Mutations in a nanobody modelled against a Streptacidiphilus cupin

The surface covered by the binder consists mostly of β-strands and the loops beside them, with small or nonpolar side chains lying among charged ones. It belongs to a cupin from Streptacidiphilus, and the sequence used may be a single domain of that protein. The binder is a nanobody (VHH), numbered sequentially along its chain. Nothing here is measured in a laboratory: every structure and every effect comes from computer prediction.

Target: MHELPLVAATQLQQARSSSHGRASRLLLHMNMLRTSLIALTKGSVLDEHEAPHAGTLQVLEGKIRLSAESGATLELAAGELAEVPQERHDLLAISDAVVLLTTVTGVSGPEF

Starting binder: QVQLVESGGGLVQAEGSLRLSCLVSGDYTDLLAMGWYRQAPGKQREFVARIIEGDRTDYADSVRGRFTISKDNSKKTLYLQMGSLQPEDTAVYYCRLYASRHYWGQGTQVTVSS

Predicted complex (target, then binder):
Amino acid sequence: MHELPLVAATQLQQARSSSHGRASRLLLHMNMLRTSLIALTKGSVLDEHEAPHAGTLQVLEGKIRLSAESGATLELAAGELAEVPQERHDLLAISDAVVLLTTVTGVSGPEF
Amino acid sequence: QVQLVESGGGLVQAEGSLRLSCLVSGDYTDLLAMGWYRQAPGKQREFVARIIEGDRTDYADSVRGRFTISKDNSKKTLYLQMGSLQPEDTAVYYCRLYASRHYWGQGTQVTVSS
């Protein structure tokens, strides 16, 4: 069990002291399902190499912008939830922000 | 209309140095960050360096300690000082502006010969 407000405050403090302006913590790892809390300072970017097979992004604090390689963008604020894009994307903090990222990993595509 | 124009690329010997410039013209709002990306032939475009609010800087691990990002607000110019260049740094370098919209330059070629 994790107390998300406490983890968020801790990770945001670590993000402020980081040269990258971000800090993450893996909270849950259940087979192929992973949930991470990610804190970013304003203007910080998390660049993705590959899209996950499936995922959700929930904003706990602040505001972020998802930008897909295609040029599509989506802004999310605290209390909002979206699917993680199926293409390469980045995550930009419009303000100091904390997000909860849940992904399915270890799957190499549909097997059904 | 916002335009980003990169300059300062060229051919340089290994261990050499170059300084790239990105001149920003036009009007934009809500500036969050400015940065450099690069793309080598046959590879995906990759992050190089970024400067964010409070003039904090972030670098890709492959260039940390060799490259320095800076800006001159009076000249509306972003810089990338590149030192200790290696053949693996050969790429087209792109300037990016993170504002209310994201803007890209057309790129400048950097070629590092051995």

In the starting model, the binder's CDR1 lies against target K42, L92 and I94. CDR2 reaches across target G43 and V45 and forms salt bridges with R22 and D47, while CDR3 meets target R65, D90 and L92. The framework adds contacts with target D47 and R88. Each step mutates the running best and is compared with it.

Step 1. E53D shortens an acidic CDR2 side chain that rests against target K42. The variant is predicted to match the starting design in affinity, and the mutation is not kept. D53 has no stable contact with the target, while binder Q44 gains a hydrogen bond to target E50. The contact between position 53 and K42 therefore seems dispensable.

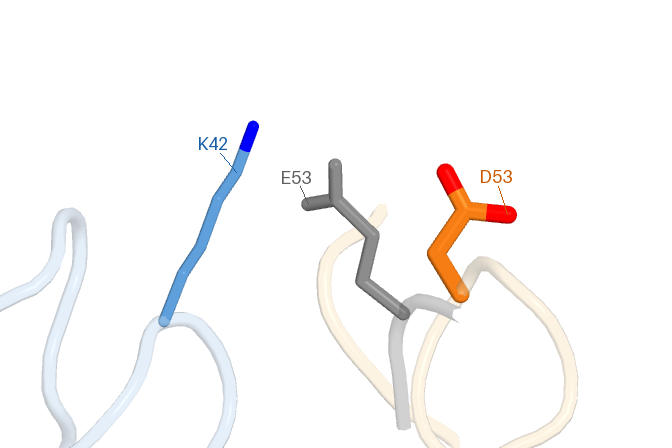
Binder mutation E53D beside target K42, with the old side chain in gray, the new one in orange and the target in blue. Only one of the repeated predictions is pictured each time, with dashes for its possible hydrogen bonds; only those that persist from model to model count as bonds in the text.

Step 2. G54D puts an acidic side chain at a CDR2 position that makes no lasting contact with the target. Interaction is predicted to be favored under this variant, which becomes the running best. D54 makes no lasting contact either, so the contacts do not explain the gain. An effect on loop shape or overall charge is possible.

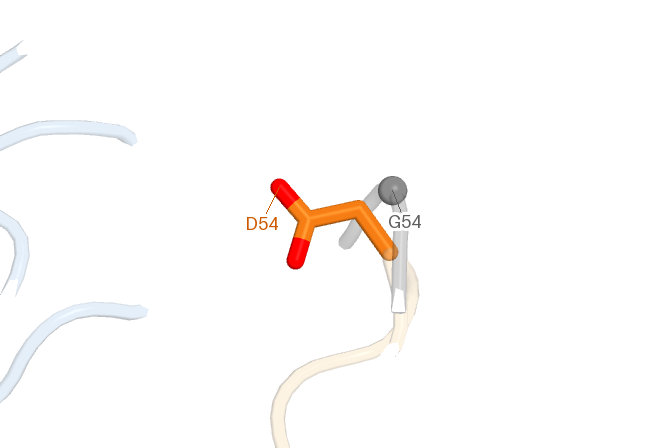
Binder mutation G54D, with no target residue close enough to be drawn.

Step 3. R50K and R56T replace two CDR2 arginines. Binder R50 lies against target V45 and forms a salt bridge with D47, and in the current model binder R56 touches and hydrogen-bonds to target T41. Predicted binding is sharply down against the running best, and both mutations are dropped. The variant cannot be placed reliably on the target. Lysine keeps the charge but not arginine's broad hydrogen-bonding head, and threonine has neither its charge nor its reach, so either change could be responsible.

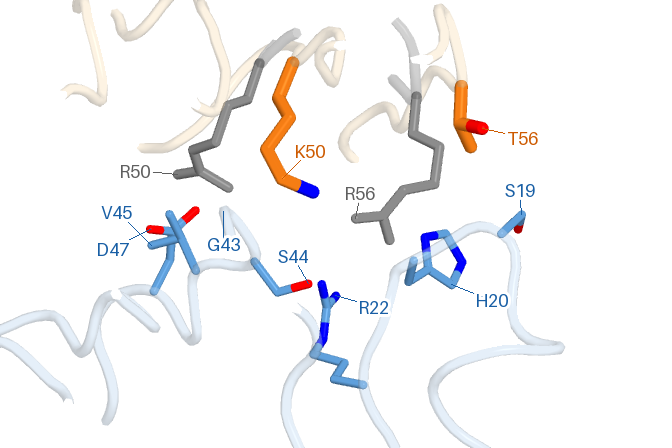
Binder mutations R50K and R56T near target H20, R22, V45 and D47.

Step 4. I52L and D58Y also fall in CDR2. Binder I52 sits against target G43, while D58 touches and hydrogen-bonds to target H20 and pairs with the charge of R22. With these mutations, modelled binding weakens greatly, and neither is kept. L52 still meets G43, Y58 lies along target S19, H20 and G21, and binder H102 picks up a contact with target L92. The hydrogen bond and salt bridge at position 58 are gone, which is a plausible cause, although the leucine may contribute.

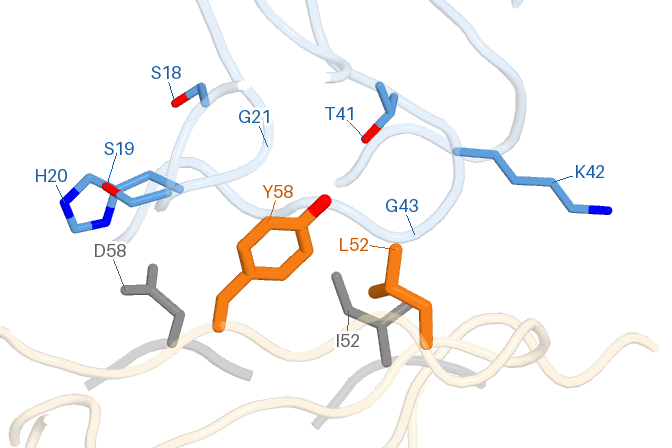
Binder mutations I52L and D58Y near target S19, H20, G21 and G43.

Step 5. R56E reverses the charge of the CDR2 residue that hydrogen-bonds to target T41. Versus the running best, the variant is predicted to be a much weaker binder, and it is discarded. No dependable bound arrangement emerges. This single mutation shows that position 56 is sensitive, perhaps because glutamate cannot donate hydrogen bonds as arginine does and adds negative charge to an already acidic loop.

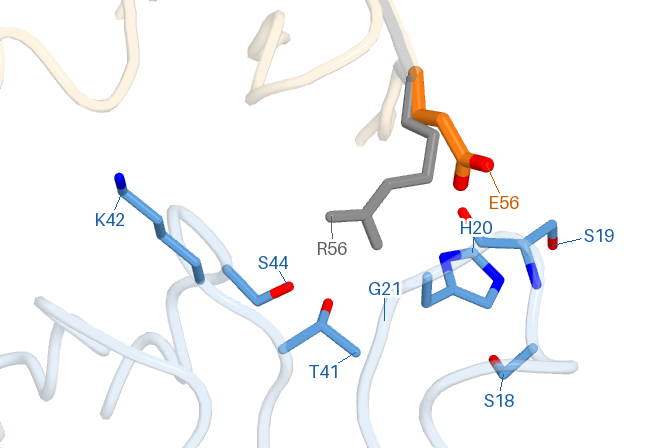
Binder mutation R56E laid onto the earlier design's pose, near target S18, S19, H20 and T41.

Step 6. R101G removes a CDR3 side chain that has no persistent contact with the target. Predicted affinity is at parity, and the running best is unchanged. G101 likewise stays clear of the target, and binder Q44 gains a hydrogen bond to target R88. The arginine appears to contribute little.

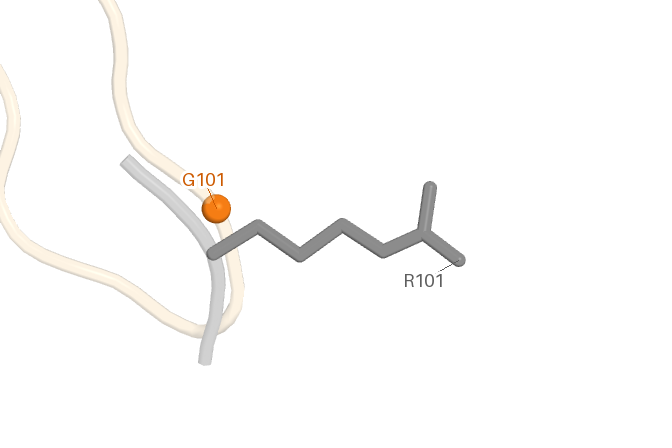
Binder mutation R101G, which has no target residue near enough to show.

Step 7. R96L and A99Y alter CDR3, where R96 forms a salt bridge with target D90 and the backbone of A99 hydrogen-bonds to target R65. Interaction is expected to be strongly disfavored, and the pair is dropped. Y99 keeps the backbone bond, but L96 no longer engages the target. Binder contacts with target I94 and R88 and the hydrogen bond to H20 also disappear, while new ones form with target S44 and the backbone of R16 and S18. Losing the salt bridge may let the binder shift, though the bulky tyrosine cannot be ruled out.

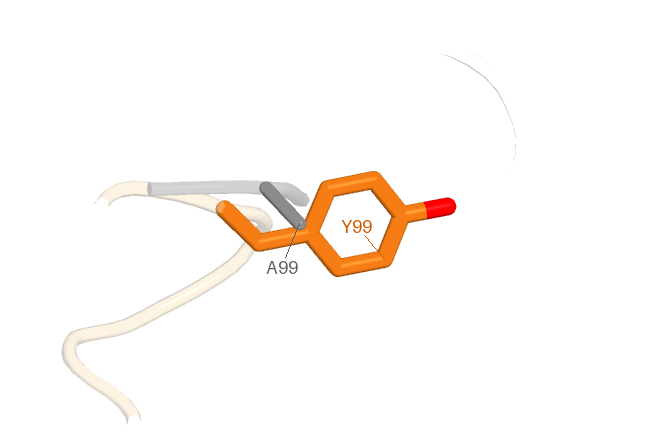
Binder mutation A99Y, with no target residue within drawing range.

Step 8. H102G strips the side chain from a CDR3 histidine that leans on target R65 and hydrogen-bonds to both R65 and S67. Computed binding falls far below that of the running best, and the mutation is rejected. G102 only grazes R65, and binder Q44 gains a hydrogen bond to target R88. Glycine probably suffers from offering no polar side chain to this polar patch, and it may also loosen the loop.

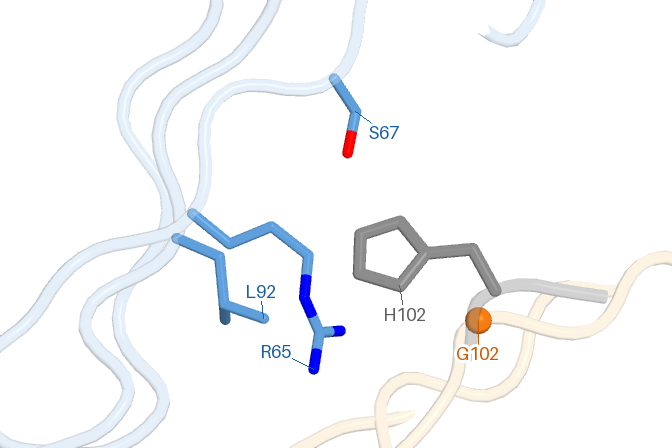
Binder mutation H102G near target R65, S67 and L92.

Step 9. A33Y and R56Y introduce two aromatic rings. A33, in CDR1, just brushes target G43, and R56 hydrogen-bonds to target T41. With both, predicted binding weakens severely, and neither is carried forward. The prediction does not settle on a complex. Tyrosine at 33 may be too large for the space beside G43, but the loss of R56 could account for the result alone.

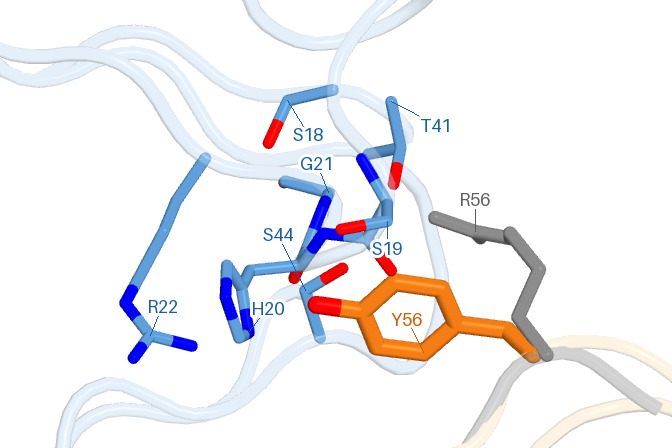
Binder mutation R56Y superimposed on the earlier design's pose, near target S19, H20, R22 and T41.

Step 10. R56D and Y98I change the CDR2 partner of target T41 and a CDR3 tyrosine that covers target V45 and L92. The variant is predicted to bind far more weakly than the running best and is set aside. Its position on the target is again uncertain. Aspartate repeats the charge reversal of step 5, so the result says little about isoleucine at 98.

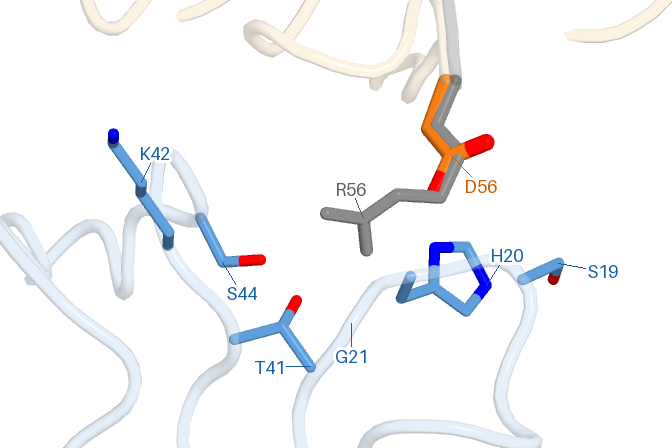
Binder mutation R56D overlaid on the earlier design's pose, near target H20, T41, K42 and S44.

Step 11. S100D and H102S lie in CDR3, where the backbone of S100 hydrogen-bonds to target R65 and H102 bonds to target R65 and S67. Predicted affinity is about level, so the running best stands. D100 keeps the backbone bond, while S102 makes only slight contact with R65. The histidine's hydrogen bonds thus appear replaceable. Serine may suit the site better than glycine, or the new negative charge near R65 may offset a loss.

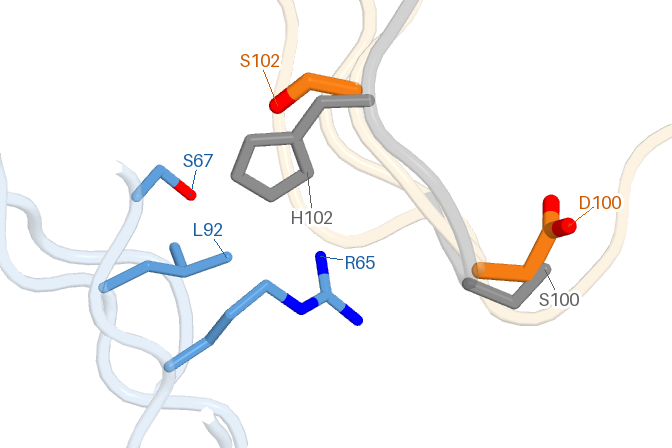
Binder mutations S100D and H102S near target R65, S67 and L92.

Step 12. R101G and H102D replace the CDR3 arginine that has no steady partner and the histidine bonded to target R65 and S67. The model favors interaction under this variant, and both mutations enter the running best. G101 lightly touches R65, and D102 lightly touches R65 and S67. Exchanging a positive charge for a negative one near the target arginine may improve the electrostatics, although no salt bridge appears. R101G alone was neutral in step 6, which points to the aspartate or to the combination.

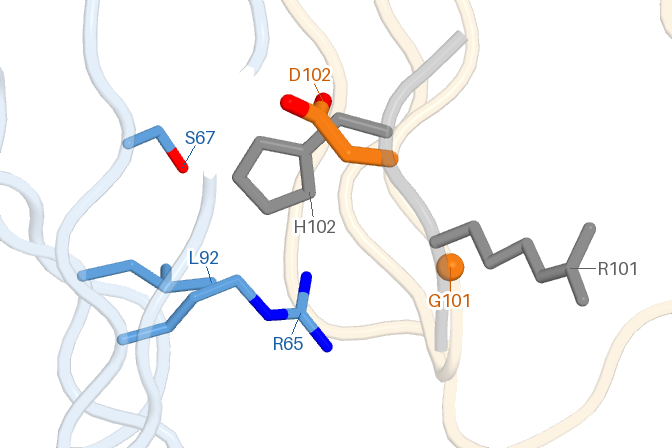
Binder mutations R101G and H102D near target R65, S67 and L92.

Step 13. R96H and D102L alter two charged CDR3 residues, one paired with target D90 and the other at the edge of target R65 and S67. Modelled binding is down steeply against the running best, and both are discarded. No trustworthy complex is obtained. Histidine is shorter than arginine and mostly uncharged, making it a poor partner for D90, and leucine brings a nonpolar group to a polar patch. Either could explain the loss.

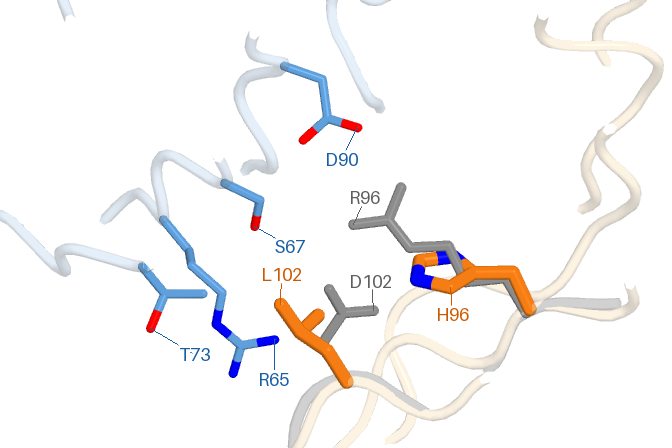
Binder mutations R96H and D102L placed on the earlier design's pose, near target R65, S67 and D90.

Step 14. I52T and Y98M trim two side chains. I52, in CDR2, now rests on target G43 and S44, and Y98, in CDR3, covers target V45 and L92. With this pair, predicted binding improves, and the variant becomes the running best. T52 retains only G43 and M98 only L92, but binder D102 gains a hydrogen bond to target S67. Less bulk may let the binder seat more comfortably, though neither mutation can be credited separately.

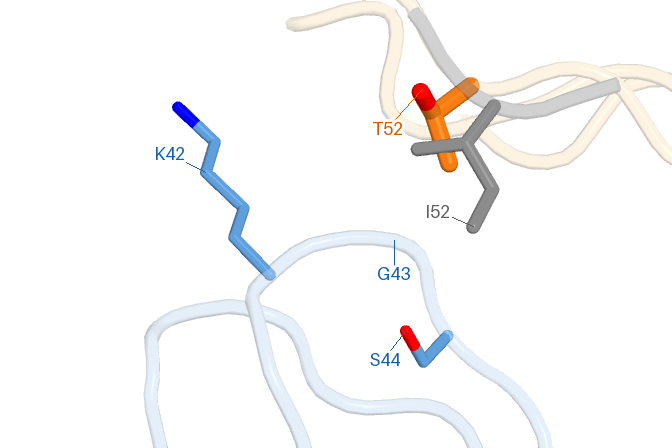
Binder mutation I52T near target K42, G43 and S44.

Step 15. T52I and D102H restore two starting residues, in place of the CDR2 threonine against target G43 and the CDR3 aspartate bonded to target S67. The variant is expected to be much the weaker binder and is not kept. I52 meets G43, and H102 regains its contacts with R65 and S67. Binder Y37 bonds to target D47, binder M98 reaches target V45, and a close approach between the like charges of binder R50 and target R22 disappears. These apparently helpful changes do not explain the loss, which may reflect the missing negative charge at 102, the added bulk at 52, or both.

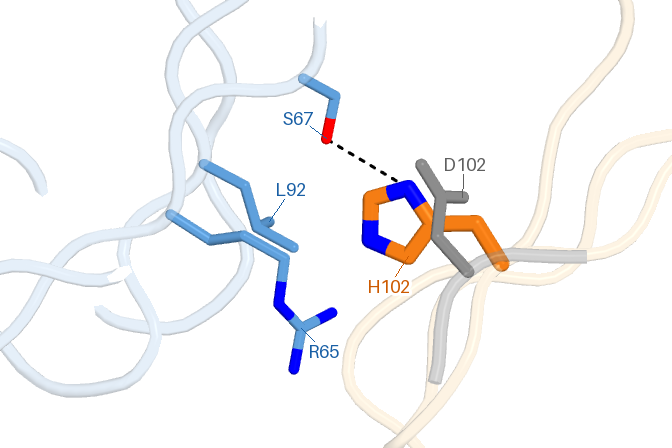
Binder mutation D102H beside target R65, S67 and L92.

Step 16. T52A and D102H change the same two residues, the partners of target G43 and S67. Predicted affinity shows a clear loss, and the running best is retained. A52 gives up G43 and only skims target K42, H102 again engages R65 and S67, and binder R50 no longer crowds target R22. The drop is smaller than in step 15, suggesting that alanine is better tolerated than isoleucine in this background. Both results are consistent with a preference for aspartate at 102, without isolating it.

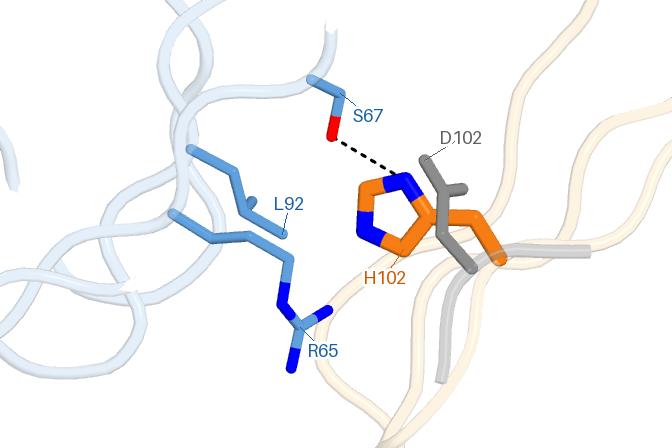
Binder mutation D102H with target R65, S67 and L92 drawn around it.

The best design overall is that of step 14, carrying I52T, G54D, Y98M, R101G and H102D. Its interface is modelled with confidence, and it is predicted to bind far better than the starting design.

Final binder: QVQLVESGGGLVQAEGSLRLSCLVSGDYTDLLAMGWYRQAPGKQREFVARITEDDRTDYADSVRGRFTISKDNSKKTLYLQMGSLQPEDTAVYYCRLMASGDYWGQGTQVTVSS

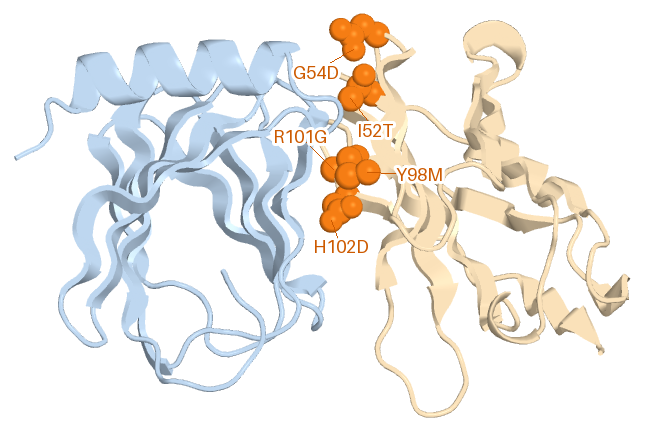
The final complex, with the target in pale blue, the binder in pale orange and side chains that differ from the start as orange spheres.

Against this target, the predictions favor keeping three charge pairs: binder R50 with target D47, D58 with R22 (alongside a hydrogen bond to H20), and R96 with D90. Every variant that disturbs one of them fares much worse, although each carries a second mutation. They also favor arginine at binder position 56, even though it has no steady contact in the final model.

Between these charges, the predictions favor modest side chains that fit the surface: leucine at binder position 32 against target K42, L92 and I94, threonine at 52 against G43, and methionine at 98 against L92. Target R65 takes hydrogen bonds from the backbone of binder residues 99 and 100, and the preferred neighbor at 102 is an aspartate that bonds to target S67. Aspartate at binder position 54 helps for reasons the contacts do not reveal, while positions 53 and 101 tolerate the changes tried. The clearest things to avoid are an acidic residue at 56 and glycine at 102, and additional contacts alone are no sign of stronger predicted binding.